Designing a minibinder against an Actinomadura protein

The target is a heavy metal-binding domain-containing protein from Actinomadura.

Target sequence: MIPIYTTDTVPTATGPVAVLHAWPVWVNASDNISRGLDALAQSAARGGAHAIVGMRISSFAGDGLGIMHSFVGTAVVLNTSAST

Starting binder: SDELLKKLFSNVEVTSPEEFMKNIDEIIKLMREARKKGKLKVEEKKIEEFRRGAERVMRRLKRLN

Predicted structure:
Amino acid sequence: MIPIYTTDTVPTATGPVAVLHAWPVWVNASDNISRGLDALAQSAARGGAHAIVGMRISSFAGDGLGIMHSFVGTAVVLNTSAST
Amino acid sequence: SDELLKKLFSNVEVTSPEEFMKNIDEIIKLMREARKKGKLKVEEKKIEEFRRGAERVMRRLKRLN
Repeated sequence: MIPIYTTDTVPTATGPVAVLHAWPVWVNASDNISRGLDALAQSAARGGAHAIVGMRISSFAGDGLGIMHSFVGTAVVLNTSAST
Repeated sequence: SDELLKKLFSNVEVTSPEEFMKNIDEIIKLMREARKKGKLKVEEKKIEEFRRGAERVMRRLKRLN
């Protein structure tokens, strides 16, 4: 699973890494936060993302309903080939 | 009501920032409709907070791209 951060940038020991591409990722999951996180990461990874930043979870409950969790974040492709 | 809940719990494949906000606005409409019908017990403030979270993603995207 690619890393998911709630912070706006990817924390790295080597300093800031440029973002080449970014796009929104969003999934809804009705009963399992871990499944929702995995689905979010898989969606971003399918697009070639190295990480998700700014991830937030919203949870909604209904009368007689299960809980819906909504996962929103920013998928990012990092410029790891610019090591020169 | 079951159709509303089905749409609320369905995954949405997002391919662009434009489609992302359209899909967020559609879900918000469905949340408000379900709330009116008593199927979703959520305060309007929570729905607005959800929308603000999506808007934050959009502002972030403009800075990164």

All structures and outcomes here are model predictions, untested by experiment.

What does Ile24Leu + Met31Gly do to the starting design? Both positions lie in the binder's second helix, where Ile24 rests against target Trp26 and Met31 against target Phe60.

Result: The candidate scores far below the starting design, which remains the incumbent, or best so far. No reliable binding arrangement emerges. Glycine removes a hydrophobic side chain and tends to loosen helices, though the reshaping at position 24 may also matter.

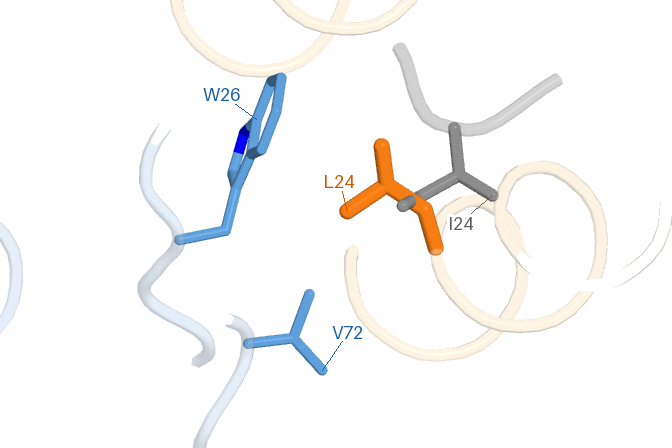
Ile24Leu, with the old side chain in gray, the new one in orange, and target Trp26 and Val72 in blue. In every panel, a dashed line is a polar contact in that particular model; a bond that most other predictions lack is treated as absent in the text.

Binder Phe20, in the second helix, sits among target Pro24, Trp26 and Val72, while Lys46, in the third, grazes target Ser59 and Phe60. How does Phe20Thr + Lys46Ser fare?

Result: Predicted binding is greatly reduced, and the binder's placement becomes uncertain. Threonine is probably too small and polar to cover the surface beneath the phenyl ring.

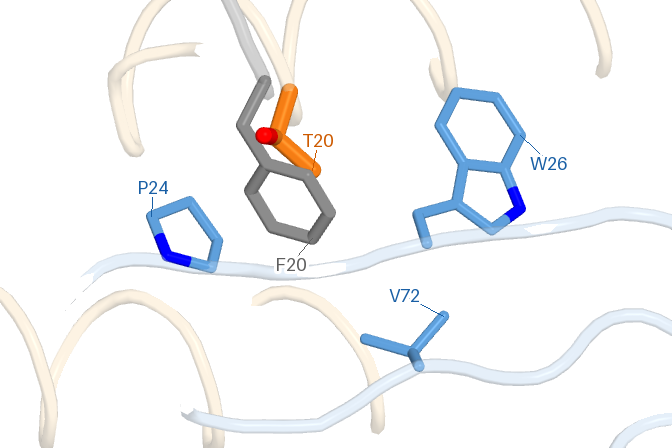
Phe20Thr, overlaid on the earlier pose, with target Pro24, Trp26 and Val72.

What about Leu40Ala + Phe50Met? The binder's loop residue Leu40 brushes target Phe60, Ala61 and Gly62, and its third-helix Phe50 lies against target Trp26, Ser58, Phe60 and Ser70.

Result: The calculation strongly disfavors the pair and finds no convincing complex. Flexible methionine may be a poor substitute for a flat ring among aromatic neighbors.

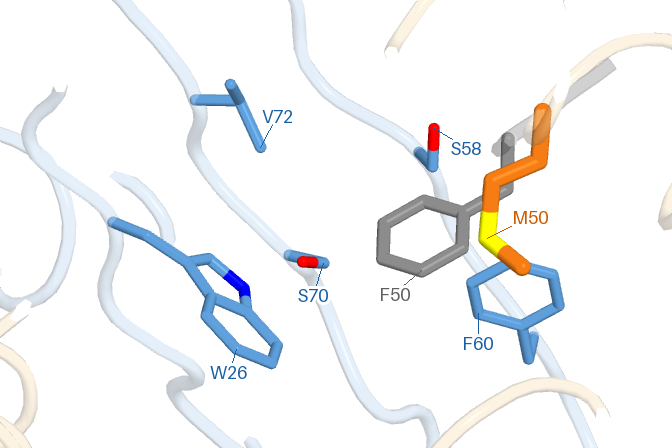
Phe50Met, overlaid on the earlier pose, with target Trp26, Ser58, Phe60 and Ser70.

Binder Asn11, in a loop, hydrogen-bonds to the backbone of target Asn28, while Lys29, in the second helix, has no lasting target contact. What follows from Asn11Glu + Lys29Glu?

Result: Predicted binding is improved, and both edits are carried forward. Glu11 forms a salt bridge with target Arg35 in place of the hydrogen bond. That charge pairing is a plausible reason, although Glu29, still without a steady target partner, could contribute indirectly.

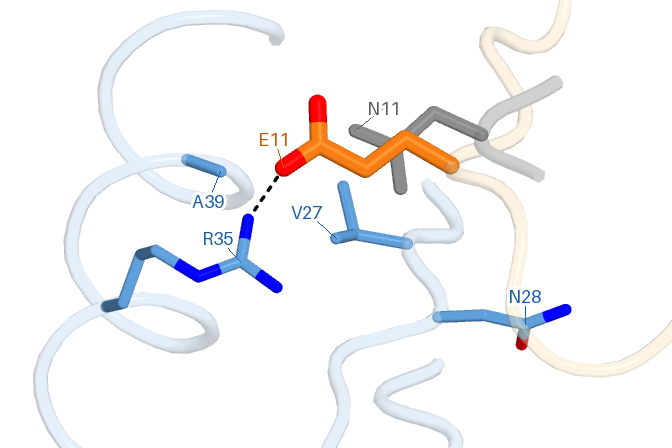
Asn11Glu beside target Asn28 and Arg35.

How does Leu8Asn + Ile27Trp compare with this new incumbent? In the binder's first helix, Leu8 makes a backbone hydrogen bond to target Asn28, and in its second, Ile27 leans on target Trp26.

Result: It scores far below the incumbent, with no dependable docking. Tryptophan may be too bulky here, and asparagine may weaken the first helix.

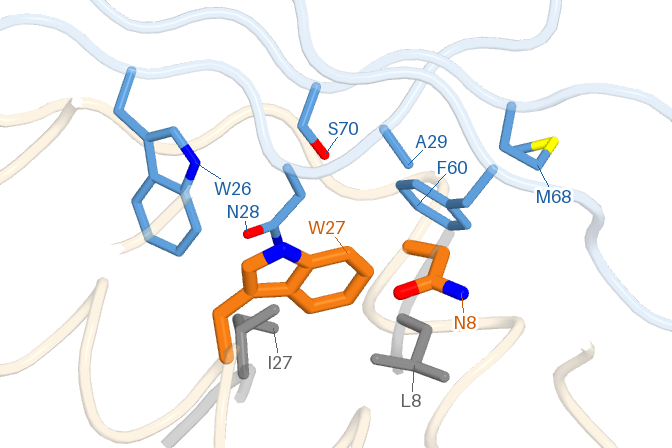
Ile27Trp and Leu8Asn with target Trp26, Asn28, Phe60 and Met68.

Binder Ile27 contacts target Trp26, whereas Gly53, in the third helix, has no consistent partner on the target. What happens with Ile27His + Gly53Asn?

Result: The candidate is favored by the calculation and becomes the incumbent. His27 keeps the Trp26 contact, and Asn53 meets target Arg56 and hydrogen-bonds to target Ser58. Binder Arg60 gains packing against target Asp8 but loses a hydrogen bond to target Thr74. A compact ring at 27 and added polar reach at 53 could each help.

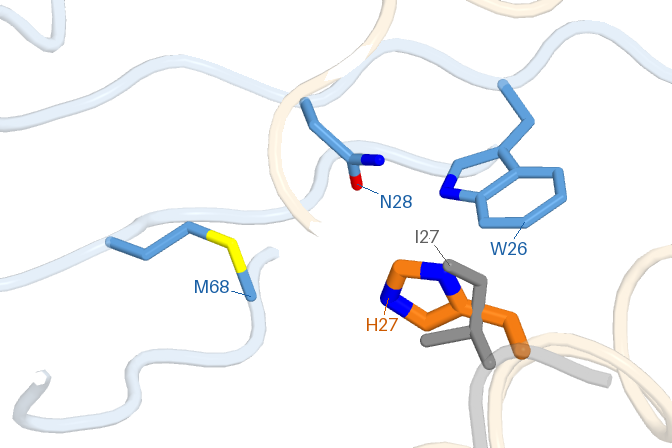
Ile27His beside target Trp26, Asn28 and Met68.

Where does Phe20Met + Leu40Asn land? It replaces the binder's ring over target Pro24, Trp26 and Val72, along with the loop leucine that skims target Phe60 through Gly62.

Result: Far below the incumbent, and without a well-defined complex. Hydrophobicity alone may not suffice at position 20, or Leu40 may support the binder's own fold.

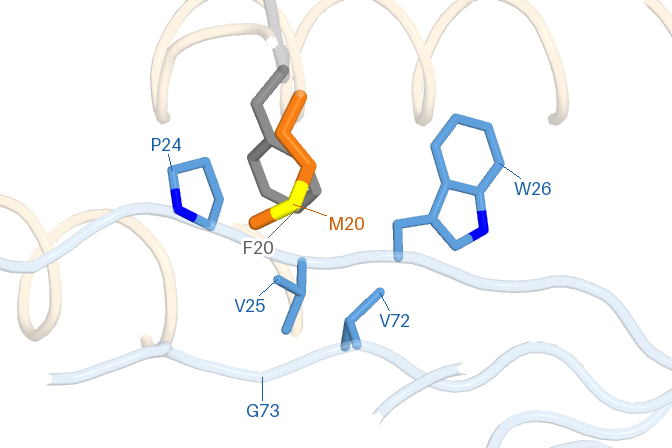
Phe20Met, overlaid on the earlier pose, with target Pro24, Trp26 and Val72.

In the binder's third helix, Phe50 meets target Trp26, Ser58, Phe60 and Ser70, and Leu61 nestles against target Ala22, Trp23, Pro24 and Thr74. What does Phe50Tyr + Leu61Arg bring?

Result: Predicted binding is sharply reduced, and the model cannot place the binder reliably. Both edits put polar groups into largely nonpolar surroundings, where shedding water is probably costly.

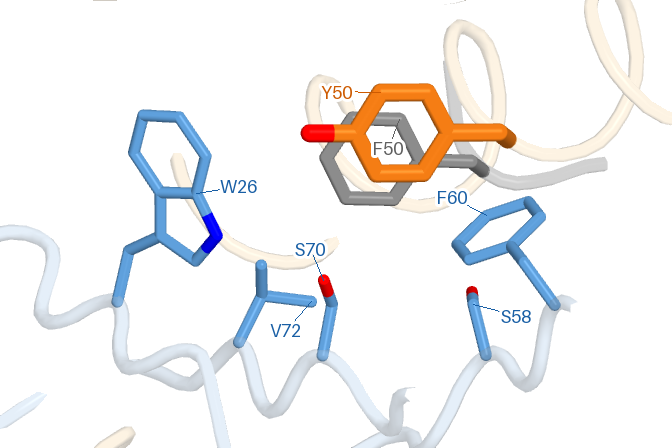
Phe50Tyr, overlaid on the earlier pose, with target Trp26, Ser58, Phe60 and Ser70.

What should we expect of Leu8Met + Ile24Leu? Binder Leu8 has a backbone hydrogen bond to target Asn28, and Ile24 presses against target Trp26.

Result: The pair is heavily disfavored by the calculation. Met8 only grazes Asn28, without the hydrogen bond, and Leu24 scarcely reaches Trp26. Both side chains remain hydrophobic, which suggests that shape matters at one or both sites.

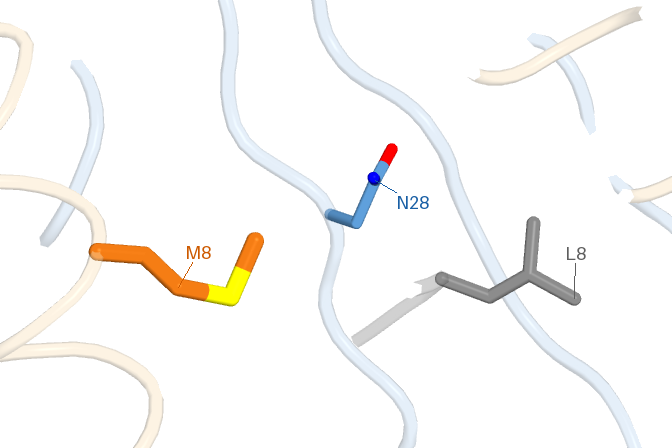
Leu8Met near target Asn28, with the old binder overlaid on the new pose.

Binder Phe20 and Ile24 both cover target Trp26, and Phe20 also reaches target Pro24 and Val72. How does the interface respond to Phe20Glu + Ile24Lys?

Result: The candidate scores far below the incumbent and has no trustworthy bound position. Glutamate and lysine can pair along a helix, but burying their charges against this nonpolar patch is likely expensive.

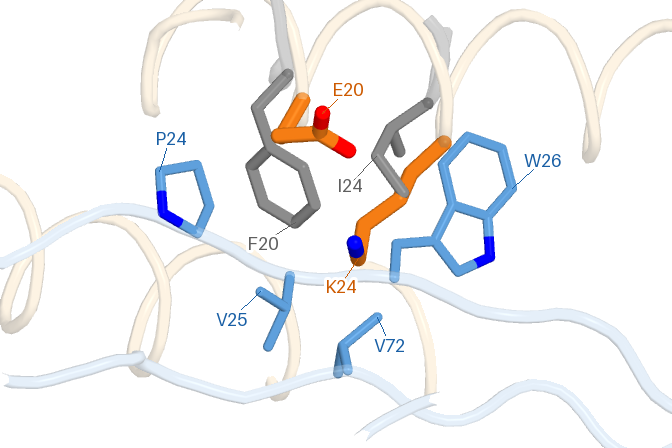
Phe20Glu and Ile24Lys, overlaid on the earlier pose, with target Pro24, Trp26 and Val72.

And Met31Trp + Arg60Lys? Binder Met31 touches target Phe60, while Arg60, in the third helix, lies against target Asp8 and forms a salt bridge with it.

Result: Predicted binding is reduced. Trp31 contacts target Phe60 and Met68, and Lys60 contacts target Asp8 and Thr74, hydrogen-bonding to the Asp8 backbone. Binder His27 gains a hydrogen bond to target Asn28, while Leu64 loses its contact with target Ala22. That loss and the missing salt bridge may outweigh the additions.

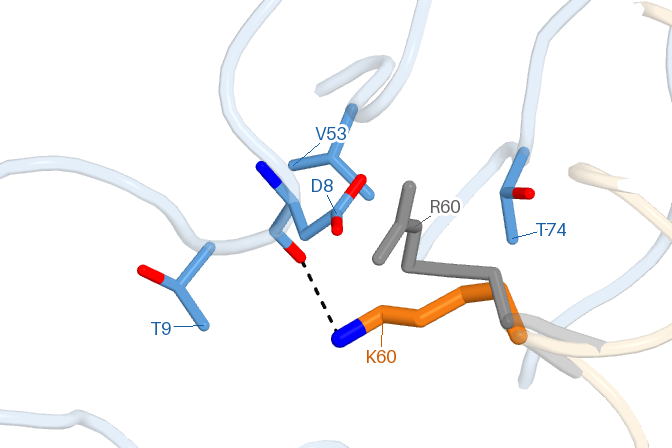
Arg60Lys beside target Asp8 and Thr74.

The binder's first-helix Phe9 rests on target Leu65 and Met68, and its Phe20 on target Pro24, Trp26 and Val72. What is the effect of Phe9Leu + Phe20Leu?

Result: The calculation strongly disfavors it, leaving the binding geometry unresolved. Leucine keeps the nonpolar character but offers less surface than a ring, so it may underfill either site.

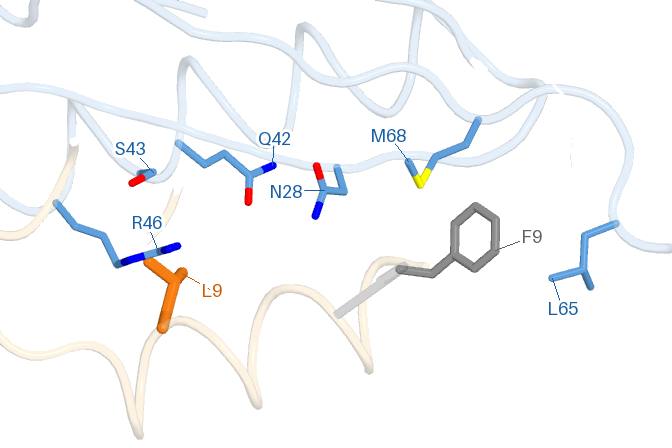
Phe9Leu, overlaid on the earlier pose, with target Asn28, Leu65 and Met68.

How does Ile24Met + Leu40Glu do? Binder Ile24 sits against target Trp26, and Leu40 makes glancing contact with target Phe60, Ala61 and Gly62.

Result: It scores far below the incumbent, and no clear complex forms in the model. Methionine lacks isoleucine's compact branching, and a charge may unsettle the loop, but there are no reliable contacts to decide between these ideas.

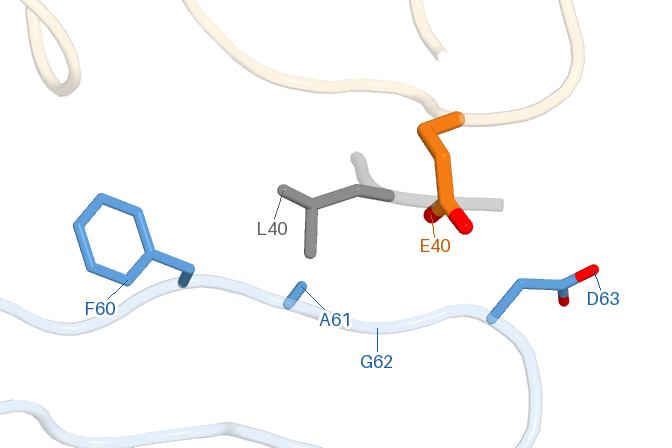
Leu40Glu, overlaid on the earlier pose, with target Phe60, Ala61, Gly62 and Asp63.

Binder Asn23, in the second helix, adjoins target Trp26, and Leu64, near the end of the third, meets target Val19 and Ala22. What comes of Asn23His + Leu64Arg?

Result: Predicted binding is greatly reduced, with the binder's position in doubt. Histidine might crowd Trp26, and arginine brings a charge to small hydrophobic partners.

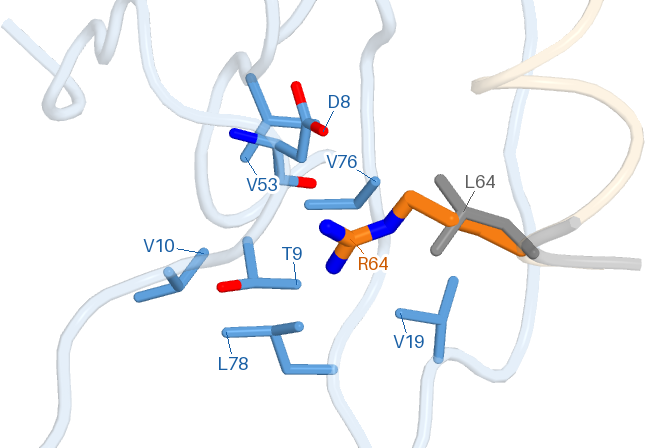
Leu64Arg, overlaid on the earlier pose, with target Asp8, Val19, Val53 and Val76.

What happens with Thr15Asn + Ile24Ala? The binder's loop residue Thr15 lightly touches target Trp23, while Ile24 lies on target Trp26.

Result: This candidate scores below the incumbent. Asn15 only brushes target Trp23 and Pro24, and Ala24 retains little contact with Trp26. The shorter side chain at 24 probably gives up packing that the loop edit does not replace.

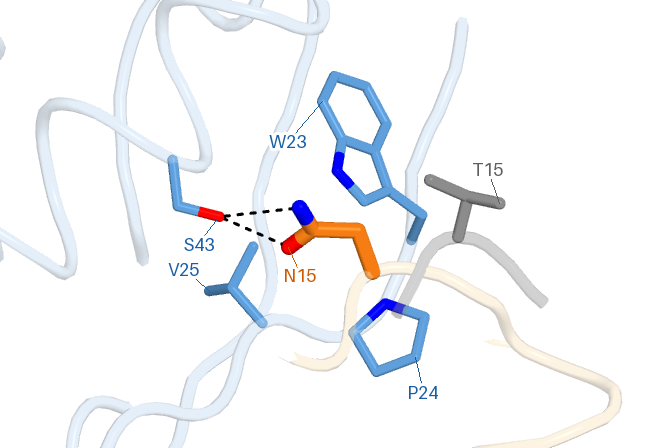
Thr15Asn beside target Trp23, Pro24 and Val25.

Binder Ile24 contacts target Trp26, and Leu64 contacts target Val19 and Ala22. Which way does Ile24Leu + Leu64Trp move the prediction?

Result: The pair is disfavored by the calculation. Trp64 keeps the old partners and extends to target Val53, Thr74 and Val76. However, Leu24 hardly meets Trp26, and binder Phe20 loses its contact with target Val72. Extra packing at the helix end apparently fails to offset a looser center.

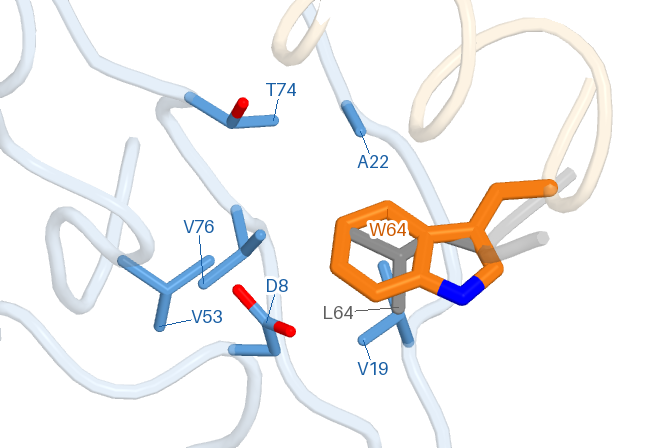
Leu64Trp among target Val19, Ala22, Val53, Thr74 and Val76.

What of Leu8Gln + Phe50Val? Binder Leu8 makes the backbone hydrogen bond to target Asn28, and Phe50 spans target Trp26, Ser58, Phe60 and Ser70.

Result: Predicted binding is much reduced. Gln8 merely skims target Asn28 and Ala29, and Val50 just reaches Ser58. Binder His27 gains contact with Asn28, but Leu5 parts from target Leu65. Valine seems too short to fill the ring's place, and the lost hydrogen bond may add to the cost.

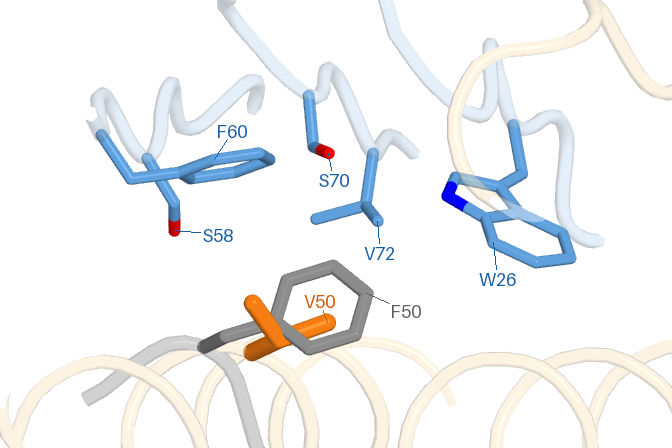
Phe50Val with target Trp26, Ser58, Phe60 and Ser70.

Binder Ser16, in the loop before the second helix, grazes target Pro24, and Asn23 rests against target Trp26. How does Ser16Asp + Asn23Ser compare?

Result: It scores far above the incumbent and replaces it. Asp16 still only grazes Pro24, and Ser23 still meets Trp26, so these contacts do not explain the gain. Nearby, binder Glu13 gains packing against target Val27, and Thr15 against target Val25. Perhaps the smaller serine lets this stretch settle closer, or aspartate stabilizes the start of the helix.

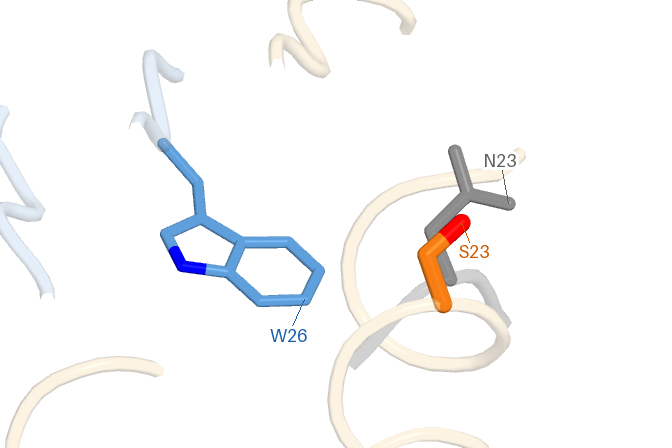
Asn23Ser beside target Trp26.

What does Phe20Leu + Leu61Asp do? Binder Phe20 covers target Pro24, Trp26 and Val72, and Leu61 covers target Ala22, Trp23, Pro24 and Thr74.

Result: The candidate is strongly disfavored by the calculation, which yields no credible bound arrangement. Removing a ring and introducing a carboxylate probably disrupts the hydrophobic packing around Pro24.

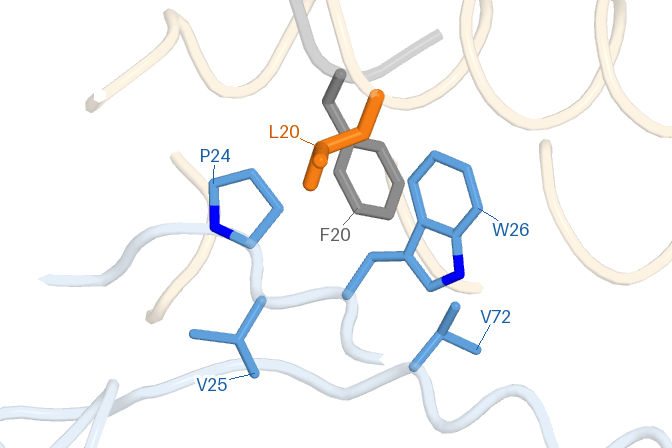
Phe20Leu, overlaid on the earlier pose, with target Pro24, Trp26 and Val72.

The best design overall carries Asn11Glu + Ser16Asp + Asn23Ser + Ile27His + Lys29Glu + Gly53Asn. It scores far above the start, and its interface is predicted with confidence.

Final binder: SDELLKKLFSEVEVTDPEEFMKSIDEHIELMREARKKGKLKVEEKKIEEFRRNAERVMRRLKRLN

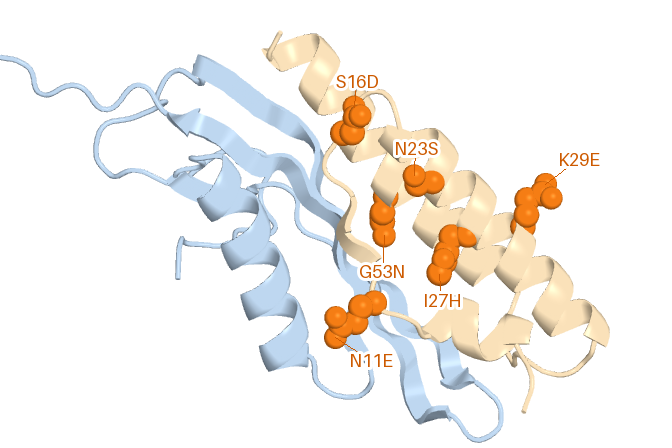
The final complex, with the target in pale blue, the binder in pale orange and the side chains that differ from the start as orange spheres.

What, then, does this target want? The predictions favor close hydrophobic cover over its strands, especially target Pro24, Trp26, Phe60 and Val72. On the binder, that means phenyl rings at 20 and 50, isoleucine at 24, methionine at 31 and leucines at 61 and 64, with Phe9 covering target Leu65 and Met68. Binder Val12, Val14, Lys39 and Lys41 add backbone hydrogen bonds to target Asn28, Trp26, Asp63 and Ala61, respectively.

Around this core, the predictions favor polar binder residues: small Ser23 and compact His27 beside target Trp26, Asn53 against target Arg56, and salt bridges from Glu13 to target Arg46 and from Arg60 to target Asp8. Acidic side chains at binder positions 11, 16 and 29 accompany the gains, although neither Glu11's salt bridge nor Asn53's hydrogen bond is among the final model's main contacts.

The predictions argue against shrinking or charging the core, reshaping binder Ile24, replacing Leu8 or Leu40, and trading established contacts for added bulk. Because every edit comes paired with another, these preferences are inferences, best supported at binder positions 20, 24 and 50, where varied replacements all accompany reduced predicted binding.